The binder covers a patch of the [ribosomal protein bS18]-alanine N-acetyltransferase from an unclassified Candidatus Epulonipiscium, where strands, a helix and several loops present a mix of aromatic, aliphatic and acidic side chains. The binder has 73 residues and meets this surface mainly through its first helix, with help from a strand and nearby loops. All structures and outcomes here are computed, with each design judged at its predicted interface, and none is measured.

The target sequence is: MNIRRAIVLDADDIYQVETKSFSASWSYNSIKADLVNPIAYYWVATIGSTLVGYAGFWKVLDEAEVTNVAVLPNFRNKRIGQTLVNTMLSYCKTADVNYISLEVRESNKIARNIYERLGFAVQNIRKNYYTDPKENALIMFKNFI

The starting binder is: MRGRIVYEGKELFSVEVPDNPHRRERFARFFVKRLAYLIGIIARLKEIEVERDEENNMLVVTVKGKEFYVYLE

This is the structural model for those sequences.
């Protein structure tokens, strides 16, 4: 497994991961635009020539928010998601980020446990934030300082 | 979709914004924080409010009482 910064040429493969991971996925054009967005920072995970996951965040000054963490279904339980998040957090430390937040489905116990082990804590709940199915989001927050 | 960002009657920037309404509001909060900083307005994310104006197809982003308009096109 290799982790690298995403480039705009990854857009098609990232879109495939997105649509296979979420029912209410980003559009292709939104993904492509965000790959060159000046506040956005993205990484991809590859196994051989296959892009199997991606993750990223928006950052302005010392504040950041995770946009997505997604891994192809057939490649889950290989710590790919955790490795992507660790990579983002390591970058945040070198980029003087003080605070990073994320949103996760309340029912997603696997992701929540991973984030808790990485130092995120639940700070808030947004009711009915997700669709298909409707579900609350937990807002999780990590302080680097 | 495009967001044309206007402050005090002047277009500051035009940028591609997310299609999803919730992500669009989150993006607008972050991007306007950046634009506000560049013009000398320093604010933390918790000091930035976003309201949808569906009638005018825009977002109103308020930074310490100062309004930035994000026209959706």
């Amino acid at each position: 497994m290799n982790i690298r910064r995403a480039i705009v040429l990854d857009a098609d493969d990232i879109y495939q991961v997105e649509t296979k991971s979420f029912s209410a996925s980003w559009s292709y054009n939104s993904i492509k635009a965000d790959l060159v967005n000046p506040i956005a920072y993205y990484w991809v995970a590859t196994i051989g020539s296959t892009l199997v996951g991606y993750a990223g965040f928006w950052k302005v000054l010392d504040e950041a928010e995770v946009t997505n963490v997604a891994v192809l279904p057939n490649f889950r339980n290989k710590r790919i998601g955790q490795t992507l998040v660790n990579t983002m957090l390591s970058y945040c430390k070198t980029a003087d980020v003080n605070y990073i937040s994320l949103e996760v489905r309340e029912s997603n116990k696997i992701a929540r446990n991973i984030y808790e082990r990485l130092g995120f804590a639940v700070q808030n709940i947004r009711k009915n934030y997700y669709t298909d199915p409707k579900e609350n989001a937990l807002i999780m927050f990590k302080n680097f300082i | 979709m495009r967001g044309r960002i206007v402050y005090e009657g002047k277009e500051l920037f035009s940028v591609e914004v997310p299609d999803n309404p919730h992500r669009r509001e989150r993006f607008a909060r972050f991007f306007v924080k950046r634009l506000a900083y560049l013009i000398g307005i320093i604010a933390r994310l918790k000091e930035i409010e976003v309201e949808r104006d569906e009638e005018n197809n825009m977002l109103v982003v308020t930074v310490k009482g100062k309004e930035f308009y994000v026209y959706l096109e």

Each round edits the working design, meaning the best binder so far, and is compared with it.

We begin in the binder's first helix with F30K, which is predicted to be severely damaging. Phe30 lies across the target's Trp58, Lys59, Val60, Glu63, Ala64 and Glu65. Lysine forms a salt bridge with Glu65 but otherwise reaches only Trp58 and Val60. A charge pair on a thin, flexible chain is probably poor compensation for a broad ring, and Phe30 stays.

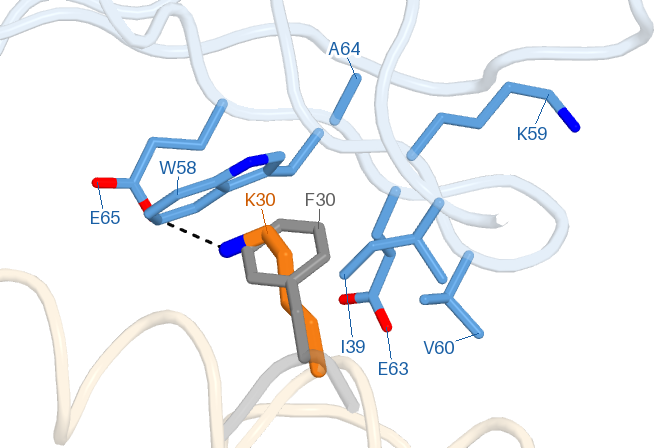
F30K near the target's Trp58, Val60 and Glu65, with the old side chain gray, the new one orange and target residues blue. Here and below, any dashes link polar atoms that lie close in one sampled model; a bond that most other predictions lack is treated as absent in the text.

At the same position, F30W is predicted to boost binding. Tryptophan covers the same stretch of target as phenylalanine and adds a hydrogen bond to the target's Glu65. The indole seems to suit a surface that is partly nonpolar and partly acidic, since it offers both a flat face and an NH donor. Trp30 enters the working design.

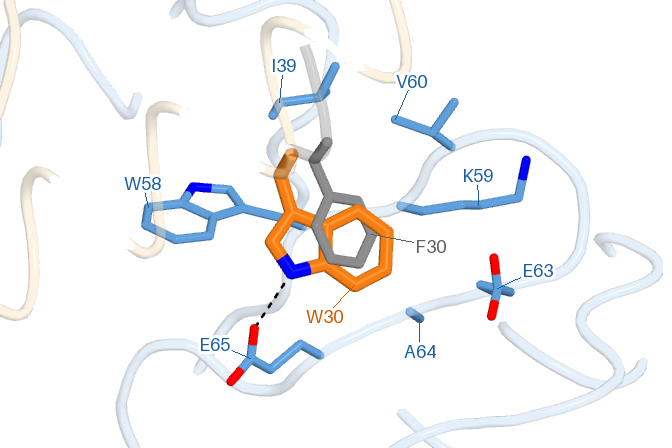
F30W beside the target's Trp58, Val60, Glu63 and Glu65.

With A43I, in a binder loop, predicted binding is much weaker. Alanine and isoleucine both only graze the target's Glu63, so local contacts do not explain the loss. Farther away, the binder's Phe27 leaves the target's Asn37, and its Phe31 leaves Pro38 and Ile39, while other contacts appear. The branched side chain may shift how the binder sits. Ala43 is retained.

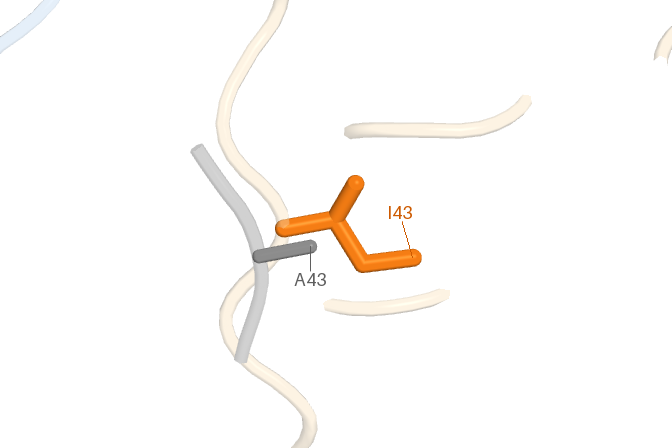
A43I, with no target residue close enough to be drawn.

Back on the helix, R34Y is predicted to be highly advantageous. Both arginine and tyrosine rest against the target's Pro38, Ile39 and Val60, so the partners are unchanged. All three are nonpolar, and an aromatic ring plausibly fits them better than a flexible side chain whose charge has no salt bridge here. Tyr34 is carried forward.

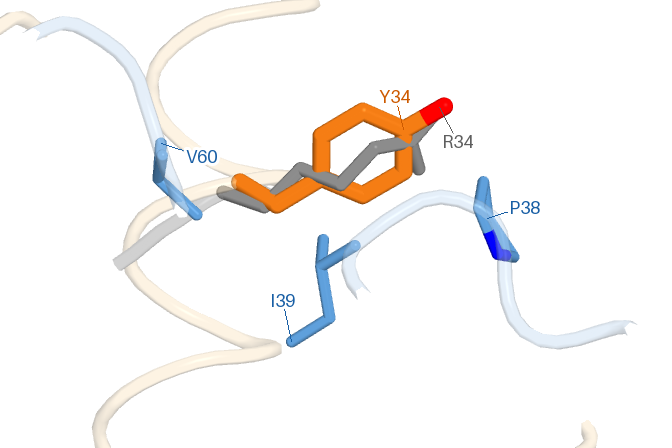
R34Y with the target's Pro38, Ile39 and Val60.

The next round pairs F31Y with Y37N, and the combination is predicted to be tolerated. The binder's residue 31 keeps the target's Ile39 and exchanges Pro38 for Asn37. The binder's residue 37 still touches the target's Leu61 despite losing its ring. Both positions may be permissive, although opposing effects could cancel. Neither edit is adopted.

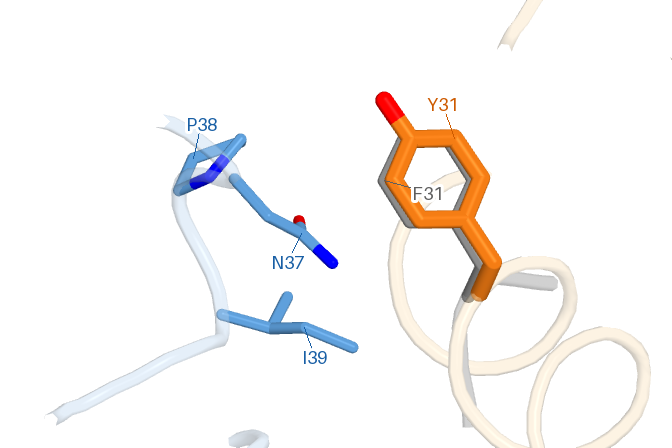
F31Y near the target's Asn37, Pro38 and Ile39.

R23W leaves predicted binding about the same. The binder's Arg23 touches the target's Trp26 and forms a salt bridge with its Glu18. Tryptophan gives up that bridge and spreads over Trp26, Trp58 and Thr67, while the binder's Asp19 and Arg26 each lose a hydrogen bond. The added surface may simply balance the lost polar interactions, and the working design is unchanged.

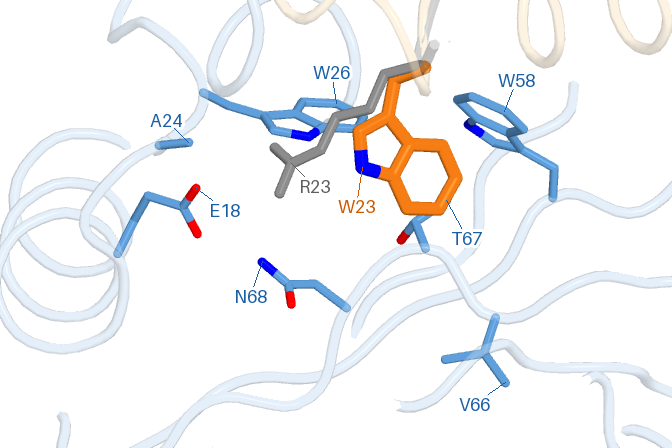
R23W among the target's Glu18, Trp26, Trp58 and Thr67.

Together, E16H and R26F are predicted to diminish binding. On the binder's second strand, His16 keeps the target's Ala33 and adds Asn29 and a hydrogen bond to Ser30. On the helix, Phe26 touches the target's Trp58 and Glu65 but cannot reproduce arginine's salt bridges to Glu65 and Glu103 or its hydrogen bond to the Val66 backbone. Those losses are a likely cause, though this round cannot separate the edits. Both are dropped.

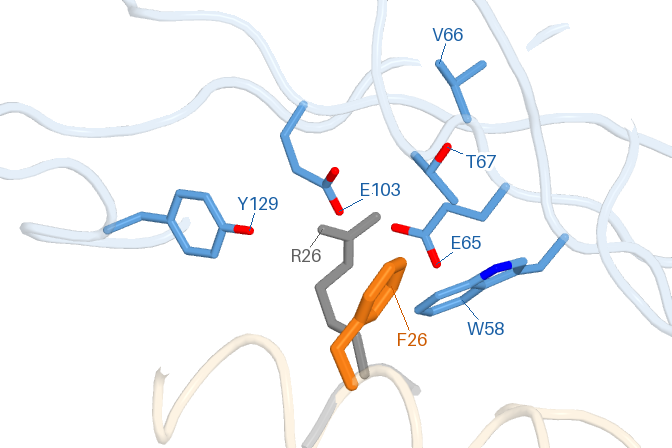
R26F with the target's Trp58, Glu65, Val66 and Glu103.

The loop edit L45M is predicted to be neutral. The binder's residue 45 hydrogen bonds to the target's Glu63 through its backbone, an interaction available to either side chain. Methionine adds a contact with Glu63 while the binder's Lys33 loses one, so little changes overall. Leu45 remains.

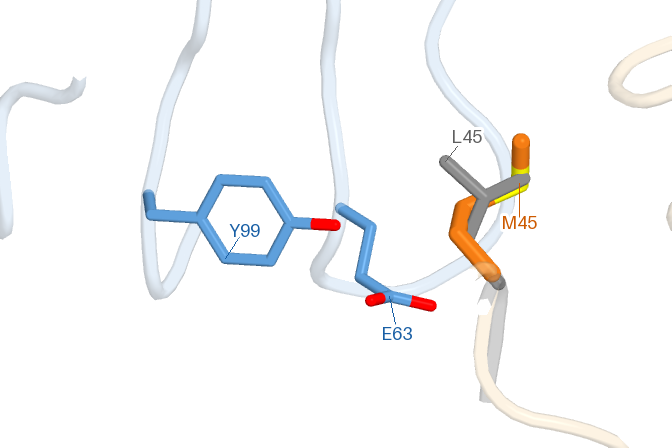
L45M beside the target's Glu63 and Tyr99.

Predicted binding is weaker when R23H is combined with R26Y. The binder's His23 hydrogen bonds to the target's Trp26 but loses the bridge to Glu18. Its Tyr26 touches the target's Tyr129 and hydrogen bonds to Arg126, abandoning Trp58, Glu65, Val66 and Glu103. The pair removes two positive charges from acidic surroundings, which may account for the decline. It is not kept.

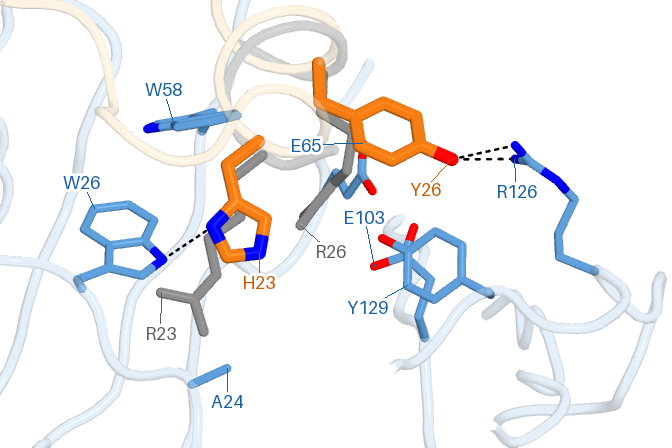
R23H and R26Y near the target's Trp26, Glu65, Arg126 and Tyr129.

On its own, R26F is predicted to diminish binding sharply. The ring now lies against the target's Arg126 and Tyr129, and all of arginine's salt bridges and its backbone hydrogen bond disappear. The binder's Arg23 also loses the target's Glu18. This isolates position 26 and suggests that a ring cannot replace arginine's polar network. The milder loss alongside E16H hints that histidine offset some damage, although Phe26 also sat differently there. Arg26 stays.

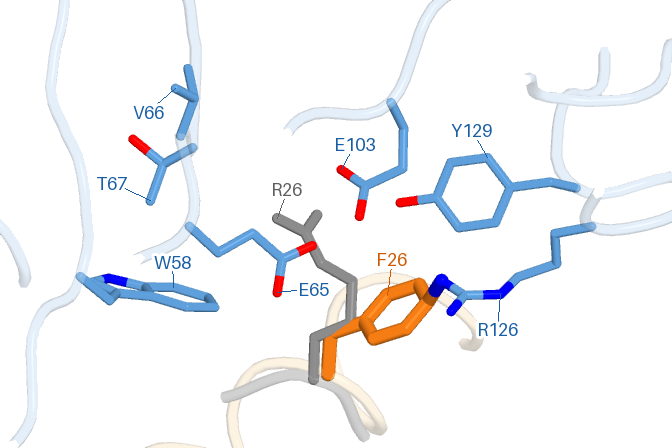
R26F with the target's Glu65, Glu103, Arg126 and Tyr129.

Y37L and A43N, made together, are predicted to be very damaging. Beforehand, the binder's Tyr37 touches the target's Leu61, and its Ala43 brushes Glu63. Afterward, the prediction cannot place the binder reliably, so there are no new contacts to interpret. The earlier result with A43I casts suspicion on position 43, but either edit could be responsible, and both are discarded.

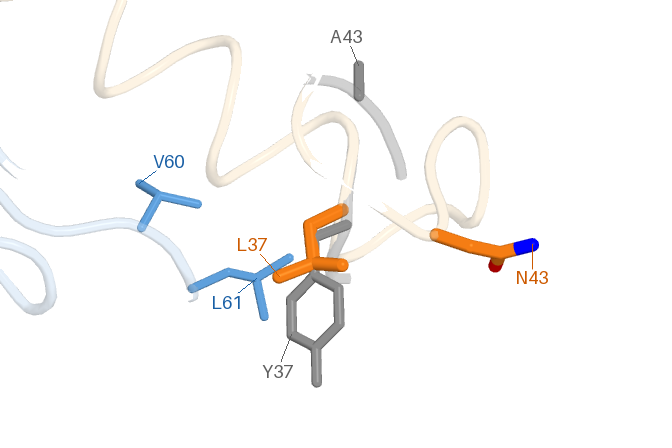
Y37L and A43N, shown with the target's Val60 and Leu61.

E16Q is predicted to be tolerated. Glutamate and glutamine are similar in size, and both lie against the target's Ala33. The negative charge has no salt bridge at this site, which may be why removing it matters little. The working design keeps Glu16.

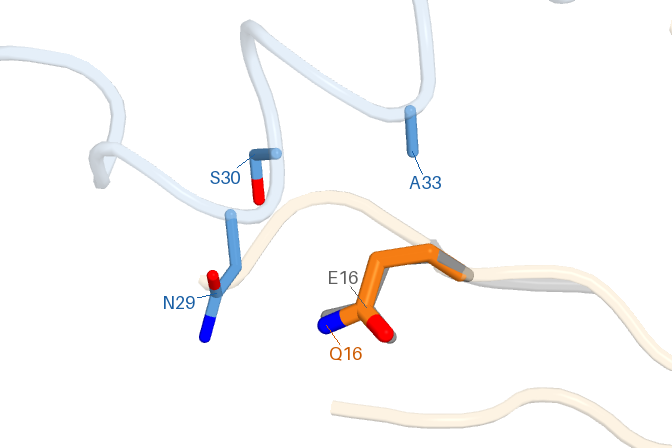
E16Q near the target's Asn29, Ser30 and Ala33.

With F13A and R23E, predicted binding is stronger. The binder's strand residue 13 has no consistent target contact in either form. Its Glu23 gives up the bridge to the target's Glu18 but stays against Trp26 and gains a hydrogen bond to it, as suits a carboxylate meeting an indole. The binder's Pro18 also settles against the target's Trp26, while Arg26 loses Glu103. The new hydrogen bond may help, but F13A could act indirectly, so the gain belongs to the pair. Both join the working design.

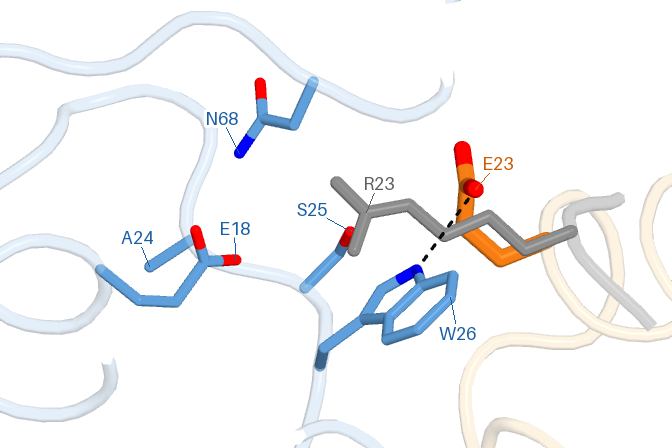
R23E beside the target's Glu18, Ser25 and Trp26.

The helix edit F27N is predicted to be damaging. Asparagine still touches the target's Trp58, but a small amide presumably covers an indole less well than a phenyl ring does. Around the target's Trp26, the binder's Pro18 contact and Glu23 hydrogen bond also vanish. The binder's Arg26 regains its bridge to Glu103, apparently without making up the difference. Phe27 is retained.

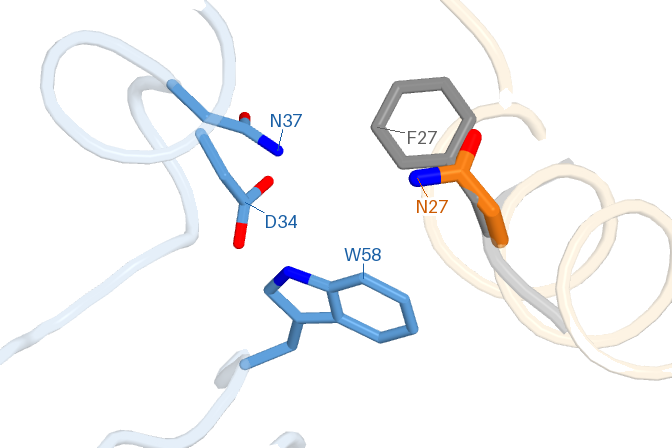
F27N with the target's Asp34, Asn37 and Trp58.

R26L is predicted to diminish binding. Leucine preserves contact with the target's Trp58 and Glu65 but loses the Glu65 salt bridge and the hydrogen bonds to the backbone of Val66 and Thr67. The binder's Pro18 and Glu23 also ease away from the target's Trp26. As with the rings tried here, nonpolar bulk seems unable to do the work of a guanidinium group, so arginine remains.

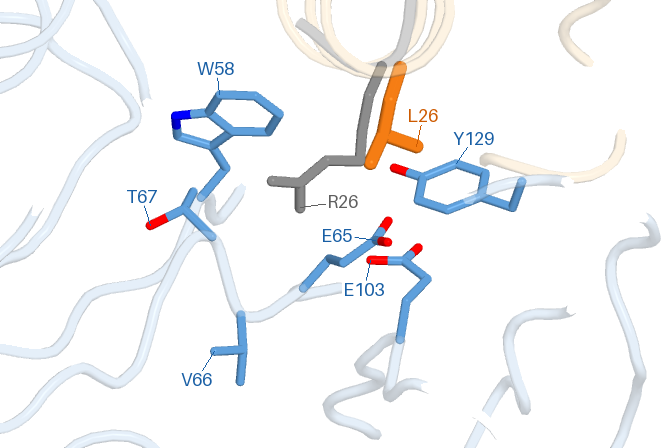
R26L among the target's Trp58, Glu65, Val66 and Thr67.

F31L makes no appreciable difference to predicted binding. The binder's Phe31 contacts the target's Asn37 and Ile39, whereas leucine only skims Ile39. That so much contact can go at little cost suggests this ring contributes little. Phe31 nevertheless stays, since the edit offers no gain.

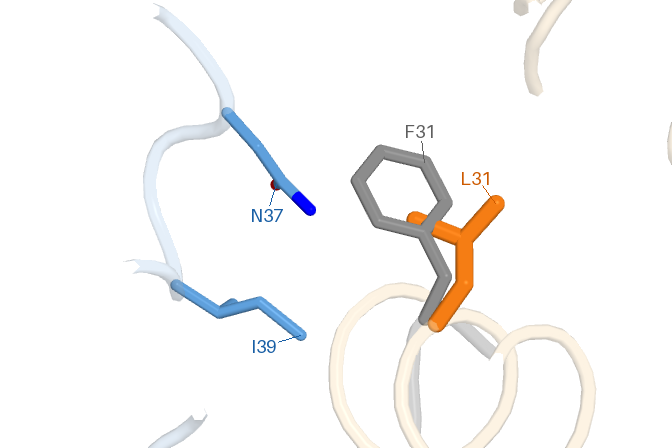
F31L next to the target's Asn37 and Ile39.

Making H22R along with F31L is also predicted to be tolerated. The binder's His22 touches and hydrogen bonds to the target's Tyr129. Arginine loses that bond but extends across Tyr129 and Tyr130, and the binder's Arg26 recovers its bridge to Glu103. Leu31 again makes only glancing contact with the target's Ile39. Since F31L alone is neutral, H22R appears to be an even trade, and neither is adopted.

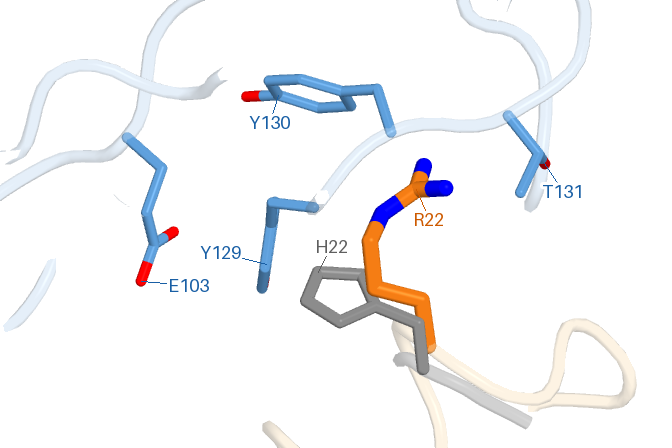
H22R near the target's Glu103, Tyr129 and Tyr130.

E23D with I48V leaves predicted binding essentially level. The binder's Asp23 keeps both the contact and the hydrogen bond with the target's Trp26, so the shorter acid apparently still reaches. Residue 48, on the binder's third strand, has no lasting target contact as isoleucine or valine. Small contact losses at the binder's Arg26 and Lys33 have no evident cost, and the working design stands.

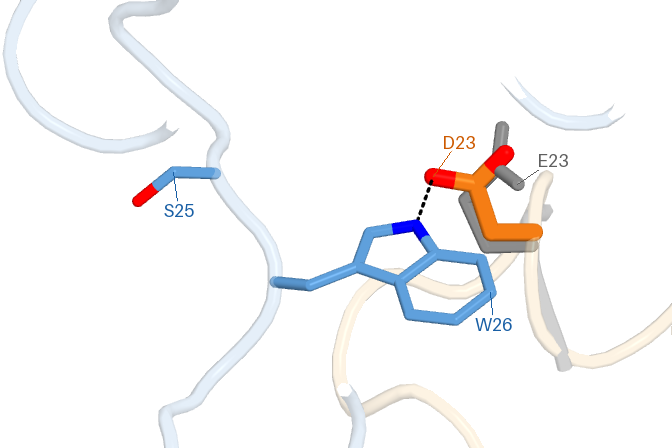
E23D beside the target's Ser25 and Trp26.

The best design overall carries F30W, R34Y, F13A and R23E. Its interface is modelled with confidence, and its predicted binding is much stronger than that of the starting binder.

Its sequence is: MRGRIVYEGKELASVEVPDNPHERERFARWFVKYLAYLIGIIARLKEIEVERDEENNMLVVTVKGKEFYVYLE

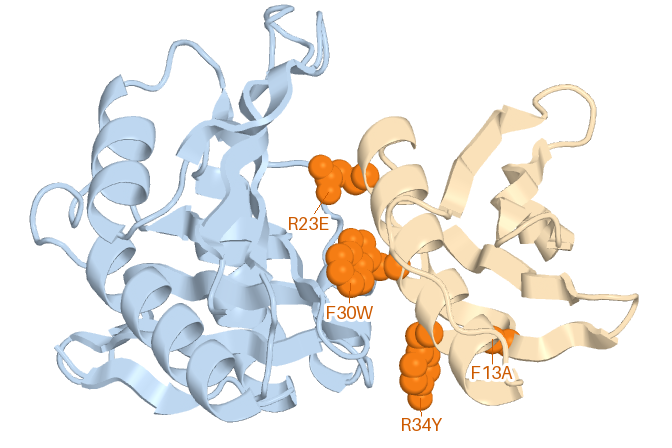
The final complex, with the target pale blue, the binder pale orange and side chains that differ from the start as orange spheres.

For this target, the predictions favor a helix that combines aromatic side chains with a well-placed positive charge, and binder positions 26, 27, 30 and 34 carry the interface. Position 30 wants a broad ring over the target's Trp58 to Glu65 stretch, preferably tryptophan, which can also hydrogen bond to Glu65. Position 34 favors tyrosine against the target's Pro38, Ile39 and Val60, and position 27 favors phenylalanine against its Trp58. Position 26 wants arginine, pairing with the target's Glu65 and bonding to the backbone of Val66 and Thr67.

Around that core, the binder's Lys33, Arg44 and Leu45 backbone engage the target's Glu63, though their importance is largely untested. An acid at binder position 23 suits the target's Trp26, but its predicted benefit is seen only together with Ala13. Binder positions 16, 22, 31 and 45 accept some variation.

The predictions argue against lysine at binder position 30, asparagine at 27, and a ring or leucine in place of Arg26. They also favor leaving Ala43 small, a reminder that a residue with almost no target contact can still matter.